# Reading an antibody interface on an ACT domain, one mutation at a time

Target, an ACT domain-containing protein from Motiliproteus (possibly one domain of it): MHRQMTVVSQDRPGLLVEVTSLLAEAGIDIRDLDSQEVGGQQFLKLICSDYDRGLAVLTAVGFQVIAQETVLIRLEDRPGALAQVARQLAEESVAVRGISLIQQSEGVGLVAISSDNDRRVREIFADALIN

Starting antibody Fv, heavy chain variable domain (HC) and light chain variable domain (LC): VH: QVQLQESGPGLVAPSQSLSITCTVSGFSPTLYVDNWVRQPPGKGLEWLGMIHSGGSTNYNSALKSRLSISKDNSKSQVFLKMNSLHTDDTARYYCARWGTRIQDYWGQGTTVTVSS VL: DIVLTQSPASLSASVGETVTITCRASGNVYELLAWYQQKQGKSPQLLVYYANKLADGVPSRFSGSGSGTQYSLKINSLQPDDFGSYYCQHLLQGSTFGGGTKLEIK

Structure prediction before any mutation:
């Protein structure tokens, strides 16, 4: 299983080097890496040779890391936007286990969604999908 | 050369608060974790908590209600505050910092005695 | 919370012997495990990090091993300067230390 994790960080010089150096020091190979910037935040999507160990190493130094089964979406920051997401998921018969606003900046909210059907959530919100 | 130096009150009365400052010099990396560790006389090491370079904190669950860790990046300082002191809080208090390695740098520690 | 249990609590050995100290975790620590030496009256010193990586300046007669919940520190050809206490530590969220092992030289 090629599980992806997503590192969320403020965009800064050397972030990629920090992450890759940390994983290399821990003896963890990176199988795949993709980088994306949204709203002043950088998202490093990566596949490690050892998912659980990679996640543990990155979180131990304080990186915010989104696990594969958690869906991360971008929302416009306006009244009722989060409630509309919850309603839409309910209409699609997706059980939401958790939904949280993990960041809000410049009219953009970053929302993490845990559910019983993460593939369906990704389909529903494909245009807003970050990971 | 990286150096960590703890500065604390020495002697504190029970029920009062403890404040210790760790001053760091010679450290270049921007990714790191600062830890506070104590050692009561004749006993083992006890982890108190940590603050990441990005500001998030984590605490020993048994002590969490009495602990606060903060920092001042402009002065390269990390702070430990502990409220409601008891004589059992008598210990040597250490700060330690690590980047890509675990606990690479330690201060010499400062002794705090809690006594009336 | 993950608990680290060190064995033995104390150990006596002769110069030249090989000793092994163990650290058992109550749950998987993903090789985020360090070993420290502390001599009387001194700050702890890092010996091993990430379970098996030797810290700079540490003699090669020290080695770490393990994975999952079982970890060990091995000291080959014990020297008089190896007297002191040894601690394991994990660095998952909510870190802890083991209870320590006191090594006495016969």
């Amino acid at each position: 299983m090629h599980r992806q994790m997503t590192v969320v960080s403020q965009d800064r010089p050397g972030l990629l080097v920090e992450v890759t150096s940390l994983l290399a020091e821990a003896g963890i190979d990176i199988r795949d890496l993709d980088s994306q910037e949204v709203g002043g935040q950088q998202f490093l999507k990566l596949i490690c040779s050892d998912y659980d160990r990679g996640l543990a190493v990155l979180t131990a130094v304080g990186f915010q890391v989104i696990a594969q089964e958690t869906v991360l979406i971008r929302l416009e920051d306006r009244p009722g936007a989060l409630a509309q997401v919850a309603r839409q998921l309910a209409e699609e018969s997706v059980a939401v286990r958790g939904i949280s606003l993990i960041q809000q900046s410049e009219g953009v909210g970053l929302v993490a969604i845990s559910s019983d059907n993460d593939r369906r959530v990704r389909e529903i919100f494909a245009d807003a999908l970050i990971n | 050369q990286v150096q960590l130096q703890e500065s604390g009150p020495g002697l504190v009365a029970p029920s009062q608060s403890l404040s210790i400052t760790c001053t760091v010099s010679g450290f270049s990396p921007t990714l790191y974790v600062d830890n506070w560790v104590r050692q009561p006389p004749g006993k083992g090491l006890e982890w108190l908590g940590m603050i990441h370079s990005g500001g998030s904190t984590n605490y020993n669950s048994a002590l969490k209600s009495r602990l606060s860790i903060s920092k001042d990046n402009s002065k390269s300082q990390v702070f430990l505050k502990m409220n409601s002191l008891h004589t059992d809080d008598t210990a040597r208090y250490y700060c330690a910092r690590w980047g890509t390695r675990i606990q690479d740098y330690w201060g010499q520690g400062t002794t705090v005695t809690v006594s009336s | 919370d993950i608990v680290l249990t060190q064995s033995p609590a104390s150990l006596s050995a002769s110069v030249g012997e090989t000793v092994t100290i163990t650290c058992r975790a109550s749950g998987n620590v993903y090789e985020l495990l360090a070993w420290y030496q502390q001599k009387q009256g001194k700050s702890p010193q890092l010996l091993v990090y990430y379970a098996n990586k030797l810290a700079d300046g540490v003699p090669s007669r020290f080695s770490g091993s393990g994975s999952g919940t079982q970890y060990s520190l091995k000291i080959n050809s014990l020297q008089p300067d190896d007297f002191g206490s040894y601690y394991c530590q994990h660095l998952l969220q909510g870190s802890t230390f083991g209870g320590g092992t006191k090594l006495e030289i016969k």

Residues are numbered sequentially along each chain shown. Every structure and every outcome here is computed, and no binding has been measured.

The site on the target is a mostly helical surface. Val61, Ala60, Ala56, Val57 and Ala26 offer small apolar side chains, while Glu18, Glu25, Asp52 and Arg53 supply charge.

In the starting model, HC Leu31, Val33, His52 and Trp98 gather around target Val61, and HC Thr30 hydrogen-bonds to Glu18. On the other side, LC Tyr30 and Glu31 meet Arg53, LC Leu32 covers Ala56 and Val57, and LC Tyr49, Tyr50 and Lys53 lie against Glu25.

Each step below tries one or more mutations on the incumbent, the best design so far.

## 1. LC Y30D

Problem: LC Tyr30 sits in CDR-L1. What happens when it becomes an aspartate?

Solution: Y30D is predicted to be strongly deleterious, so the starting design remains the incumbent. Tyr30 packs against target Asp52, Arg53 and Ala56, and its backbone hydrogen-bonds to Arg53. With Asp30, the model no longer places this residue reliably. A likely reason is the new negative charge close to the target's Asp52.

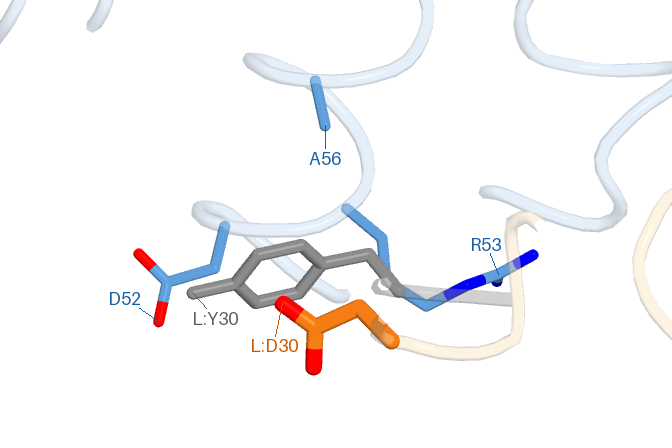
LC Y30D near target Asp52, Arg53 and Ala56, with the old side chain in gray, the new one in orange and target residues in blue. Each close-up shows one of several predicted models, with close polar atoms joined by dashes; only those that persist from model to model count as bonds in the text.

## 2. LC Y30S/L92D

Problem: Can CDR-L1 take a small, neutral serine at position 30 while CDR-L3 takes an aspartate at position 92?

Solution: By the score, the double mutant is far inferior, and neither mutation is kept. Tyr30 has the contacts described above, whereas LC Leu92 only grazes target Ala56. Neither new residue is placed with confidence. A charged Asp92 beside apolar Ala56 is a plausible liability, but the step cannot separate it from the serine.

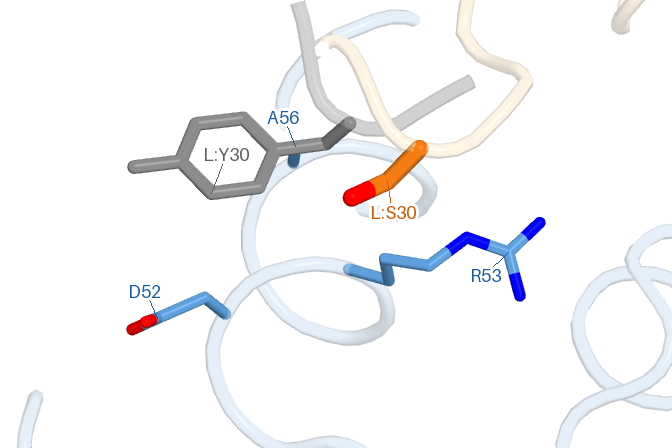
LC Y30S beside target Asp52, Arg53 and Ala56.

## 3. HC R101A with LC Y30E/Y49S

Problem: What if three side chains change together: HC Arg101 in CDR-H3, LC Tyr30 in CDR-L1 and LC Tyr49 in the framework?

Solution: Predicted affinity falls sharply, and the incumbent stands. Arg101 makes only slight contact with target Glu25, while Tyr49 packs on Glu25 and hydrogen-bonds to it. The model gives no trustworthy position for any of the three replacements. Glu30 may suffer from the same nearness to Asp52 suggested for Asp30, though the shares of the three mutations remain unknown.

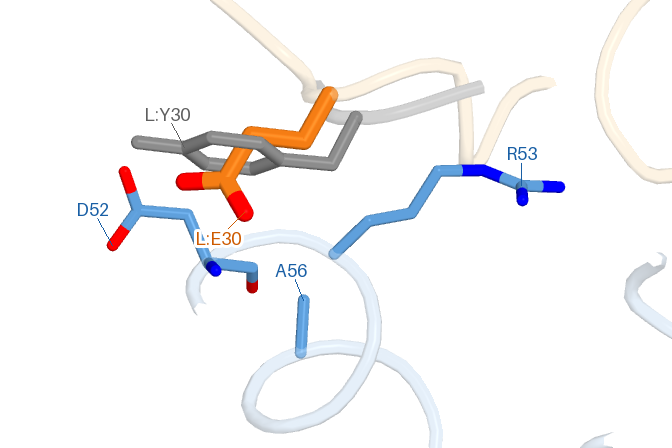
LC Y30E laid onto the earlier design's pose, with target Asp52, Arg53 and Ala56.

## 4. LC Y49G

Problem: How much does the side chain of LC Tyr49 matter when it alone is removed?

Solution: Y49G is a poorer predicted binder, by a clear but not extreme margin, and is dropped. Tyr49 both packs on target Glu25 and hydrogen-bonds to it; Gly49 has no lasting contact with the target. Glycine, lacking a side chain, probably offers Glu25 nothing in exchange.

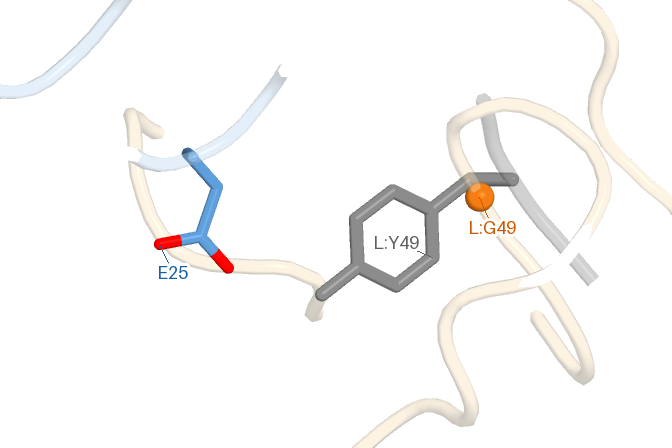
LC Y49G next to target Glu25.

## 5. HC I102V with LC Y49R

Problem: Could position 49 carry a positive charge instead, while HC Ile102 in CDR-H3 is trimmed to valine?

Solution: The pair is computed to be favorable and becomes the new incumbent. Arg49 has no steady target contact, so the hydrogen bond from Tyr49 is gone. Val102, however, gains a backbone hydrogen bond to target Glu25, which Ile102 lacked. LC Tyr50 also picks up Val57, while LC Tyr30 lets go of Ala56. Arg49's charge may suit acidic Glu25 even without firm contact, but the two mutations are not tested apart.

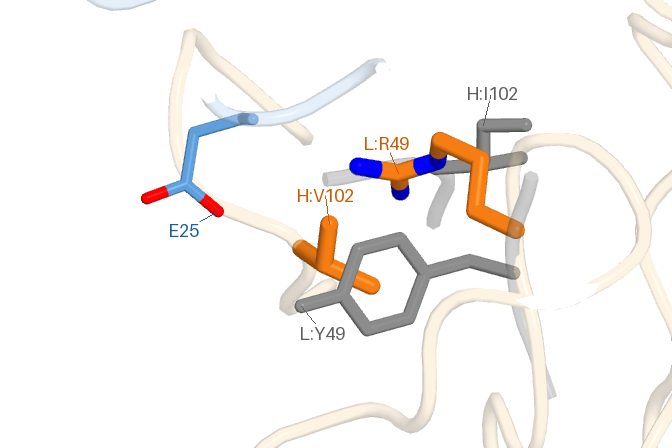
LC Y49R and HC I102V around target Glu25.

## 6. HC Y32G

Problem: HC Tyr32, in CDR-H1, only brushes target Val61. Is it dispensable?

Solution: Apparently not: Y32G is predicted to be strongly deleterious, and Tyr32 stays. Gly32 has no dependable placement in the model. So slight a contact does not explain so large a loss; the tyrosine may matter more to its own loop than to the target, but that is a guess.

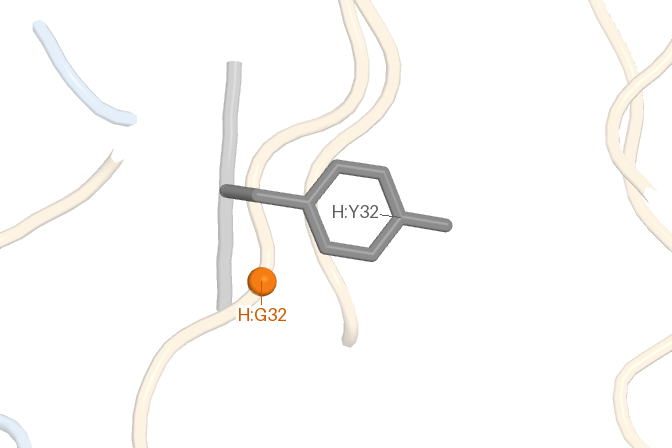
HC Y32G, with no target residue close enough to be drawn.

## 7. HC T100H

Problem: HC Thr100, in CDR-H3, packs on target Leu22. Would a larger, more polar histidine do as well?

Solution: T100H is far inferior by the score, and the incumbent is unchanged. His100 gives up Leu22 and comes only into glancing contact with Glu25. Elsewhere, HC Leu31 loses Val61 and LC Tyr50 loses Val57. Histidine's polarity and size probably fit poorly beside apolar Leu22.

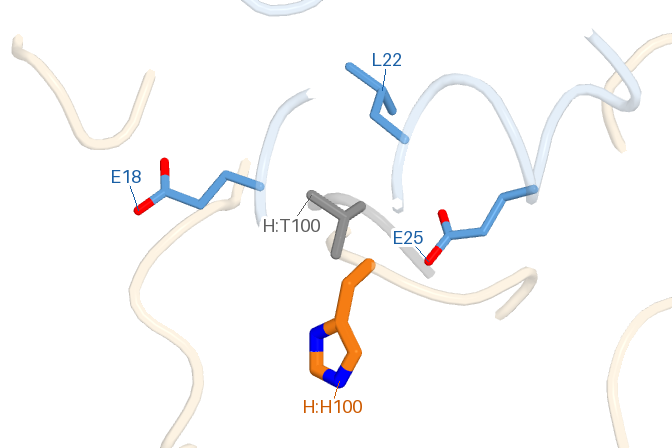
HC T100H near target Glu18, Leu22 and Glu25.

## 8. LC Y50D

Problem: LC Tyr50, in CDR-L2, packs on target Glu25, Ala26 and Val57. Can an aspartate stand in for it?

Solution: The mutation is computed to be highly unfavorable and goes no further. Asp50 cannot be placed with confidence. It would swap a broad aromatic ring for a short, negatively charged side chain near Glu25, so like-charge repulsion and lost apolar cover are both likely causes.

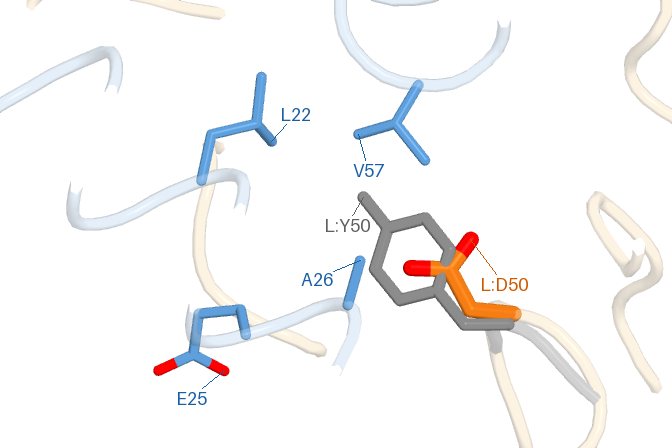
LC Y50D laid onto the earlier design's pose, with target Leu22, Glu25, Ala26 and Val57.

## 9. HC T100V

Problem: Back at HC position 100, what does valine do, being close to threonine in size but without its hydroxyl?

Solution: Predicted affinity rises, and T100V joins the incumbent. Thr100 packs on target Leu22; Val100 keeps that contact and adds Ser21. Since this mutation is made alone, the gain belongs to it. An apolar side chain probably suits Leu22 better than a polar one.

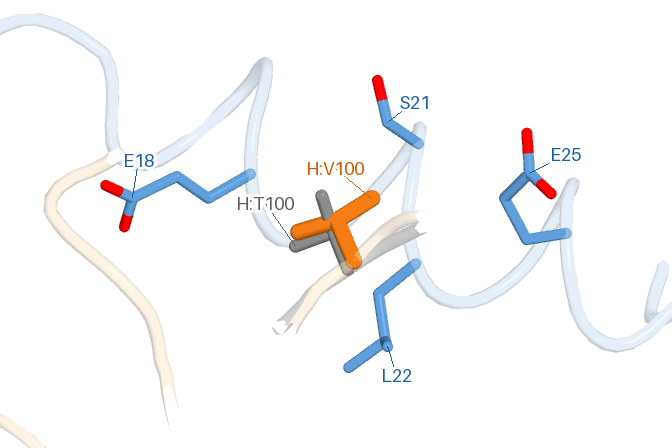
HC T100V beside target Glu18, Ser21, Leu22 and Glu25.

## 10. HC V102Y with LC Y30S/L32K

Problem: What follows when HC Val102 becomes tyrosine, LC Tyr30 becomes serine and LC Leu32 becomes lysine?

Solution: The triple mutant is a much poorer predicted binder, and all three changes are discarded. In the incumbent, Val102 lightly touches target Glu25, Tyr30 packs on Asp52 and Arg53, and Leu32 covers Ala56 and Val57. None of the replacements has a reliable position. Lysine's charge is a poor match for those two apolar residues, but the blame cannot be assigned to one mutation.

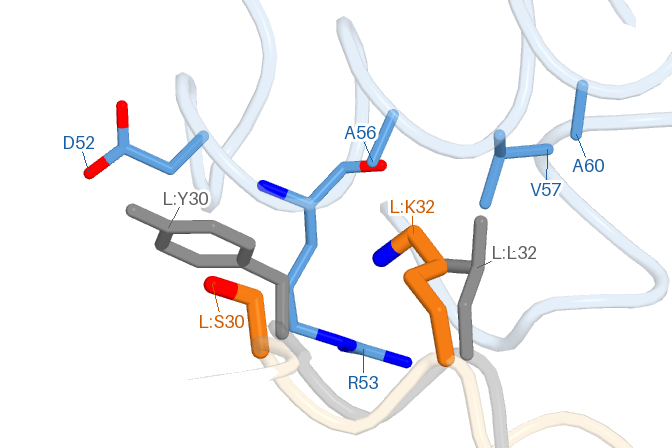
LC L32K and Y30S laid onto the earlier design's pose, with target Asp52, Arg53, Ala56, Val57 and Ala60.

## 11. HC P29H/H52V with LC Y30T

Problem: Can CDR-H1 take P29H, CDR-H2 take H52V and CDR-L1 take Y30T, all at once?

Solution: The combination is superior by the score and becomes the incumbent. HC residue 29 has no steady target contact before or after. His52 packs on target Val61 and Gly62, and its side chain hydrogen-bonds to the backbone of Ala60; Val52 keeps the packing without that bond. Thr30 touches Arg53 and Ala56 only lightly. HC Val102 regains its backbone hydrogen bond to Glu25, while LC Glu31 now lies near Asp50, a like charge. Apolar Val52 beside Val61 may help, but no single mutation can claim the gain.

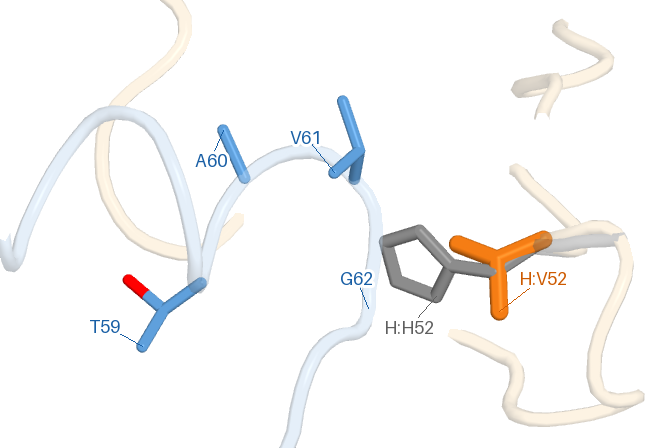
HC H52V near target Thr59, Ala60, Val61 and Gly62.

## 12. HC W98V/V100H with LC L92V

Problem: What if two CDR-H3 residues and one in CDR-L3 change together?

Solution: Predicted affinity drops steeply, and the incumbent holds. It has HC Trp98 packed on target Val61, HC Val100 on Ser21 and LC Leu92 on Ala56; the model is unsure where any of the substitutes sit. Polar His100 is a likely contributor, since histidine also fares badly there alone in step 7, but W98V and L92V are not isolated.

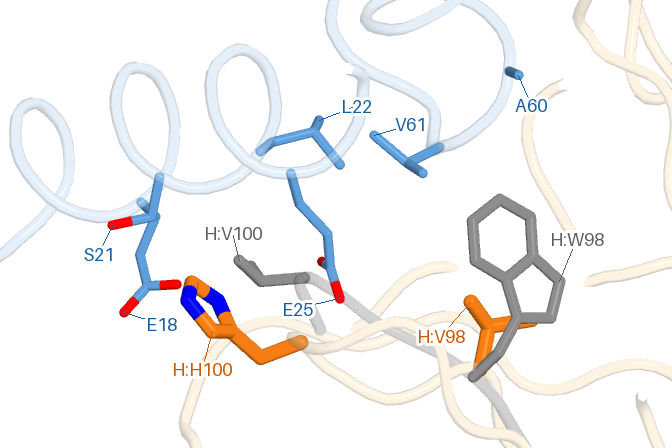
HC V100H and W98V around target Glu18, Ser21, Leu22, Glu25, Ala60 and Val61.

## 13. HC V52L with LC T30S/L91I

Problem: These swaps are conservative: valine to leucine, threonine to serine, leucine to isoleucine. Are they harmless?

Solution: No, the set is predicted to be strongly deleterious and is set aside. Val52 packs on target Val61 and Gly62, Thr30 lightly meets Arg53 and Ala56, and LC Leu91 grazes Ala60. All three replacements lack a confident placement. Leucine's extra bulk might crowd Gly62, but the contacts do not settle which change matters.

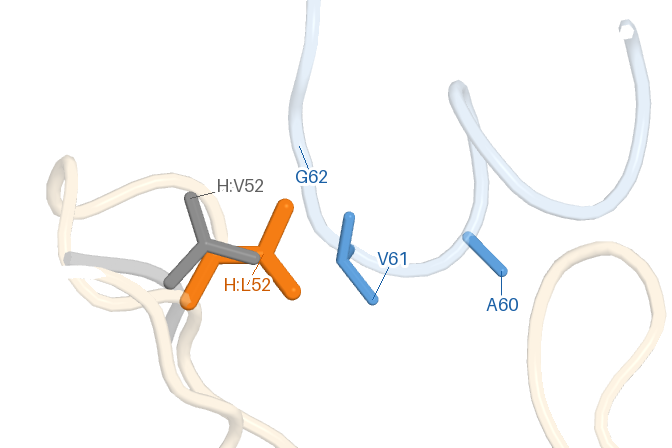
HC V52L beside target Ala60, Val61 and Gly62.

## 14. HC W98Y with LC E31V/L91V

Problem: Can HC Trp98 become tyrosine while LC Glu31 and Leu91 both become valine?

Solution: The trio is computed to be highly unfavorable, and the incumbent keeps its place. Trp98 packs on target Val61, and Glu31 forms a salt bridge with Arg53 despite its nearness to Asp50. No replacement is confidently positioned. Val31 cannot pair with Arg53's charge, a plausible part of the loss, though the mutations come as a set.

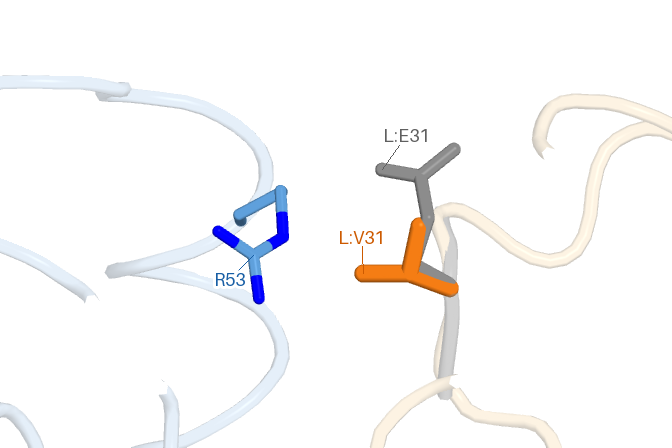
LC E31V laid onto the earlier design's pose, with target Arg53.

## The best design

The best design is the incumbent from step 11. It carries HC P29H/H52V/T100V/I102V and LC Y30T/Y49R, and is predicted to be far superior to the start.

Final design: VH: QVQLQESGPGLVAPSQSLSITCTVSGFSHTLYVDNWVRQPPGKGLEWLGMIVSGGSTNYNSALKSRLSISKDNSKSQVFLKMNSLHTDDTARYYCARWGVRVQDYWGQGTTVTVSS VL: DIVLTQSPASLSASVGETVTITCRASGNVTELLAWYQQKQGKSPQLLVRYANKLADGVPSRFSGSGSGTQYSLKINSLQPDDFGSYYCQHLLQGSTFGGGTKLEIK

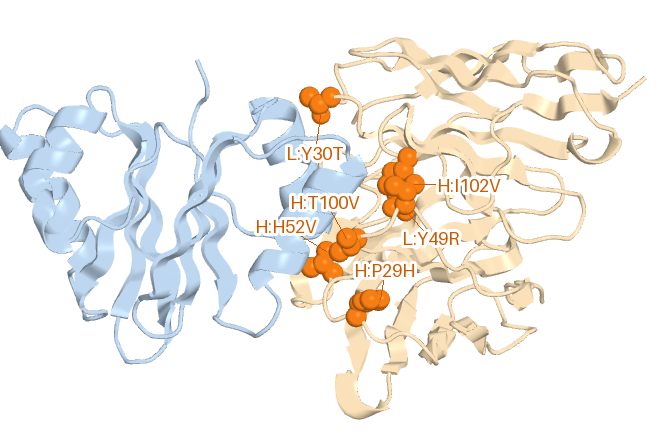
The whole final complex, target in pale blue and binder in pale orange, with side chains that differ from the start as orange spheres.

## What this target wants from a binder

The predictions favor an apolar heavy-chain cluster on target Val61: Leu31, Val33, Val52 and Trp98. Leu31 and Val33 are never varied, and replacements at 52 and 98 fail only in company, so their individual worth is unproven. HC Thr30 adds a hydrogen bond to Glu18.

The clearest lesson is at HC position 100, beside Ser21 and Leu22: valine improves on threonine, and histidine alone is much worse. HC Val102 can offer Glu25 a backbone hydrogen bond. HC Tyr32 is best kept, for reasons the contacts do not show.

On the light chain, Tyr50 should stay aromatic over Glu25, Ala26 and Val57, and Leu32 and Leu92 suit the apolar patch at Ala56 and Val57. Glu31 is worth keeping for Arg53, though its loss is never tested alone. At position 49, glycine is poor; arginine is accepted alongside HC I102V.

LC position 30 is subtler. Aspartate alone is strongly disfavored, and glutamate and serine appear only in losing combinations, while threonine arrives in a winning one.

Above all, avoid adding negative charge near Glu25 or Asp52, and be wary of polar side chains facing the apolar patches.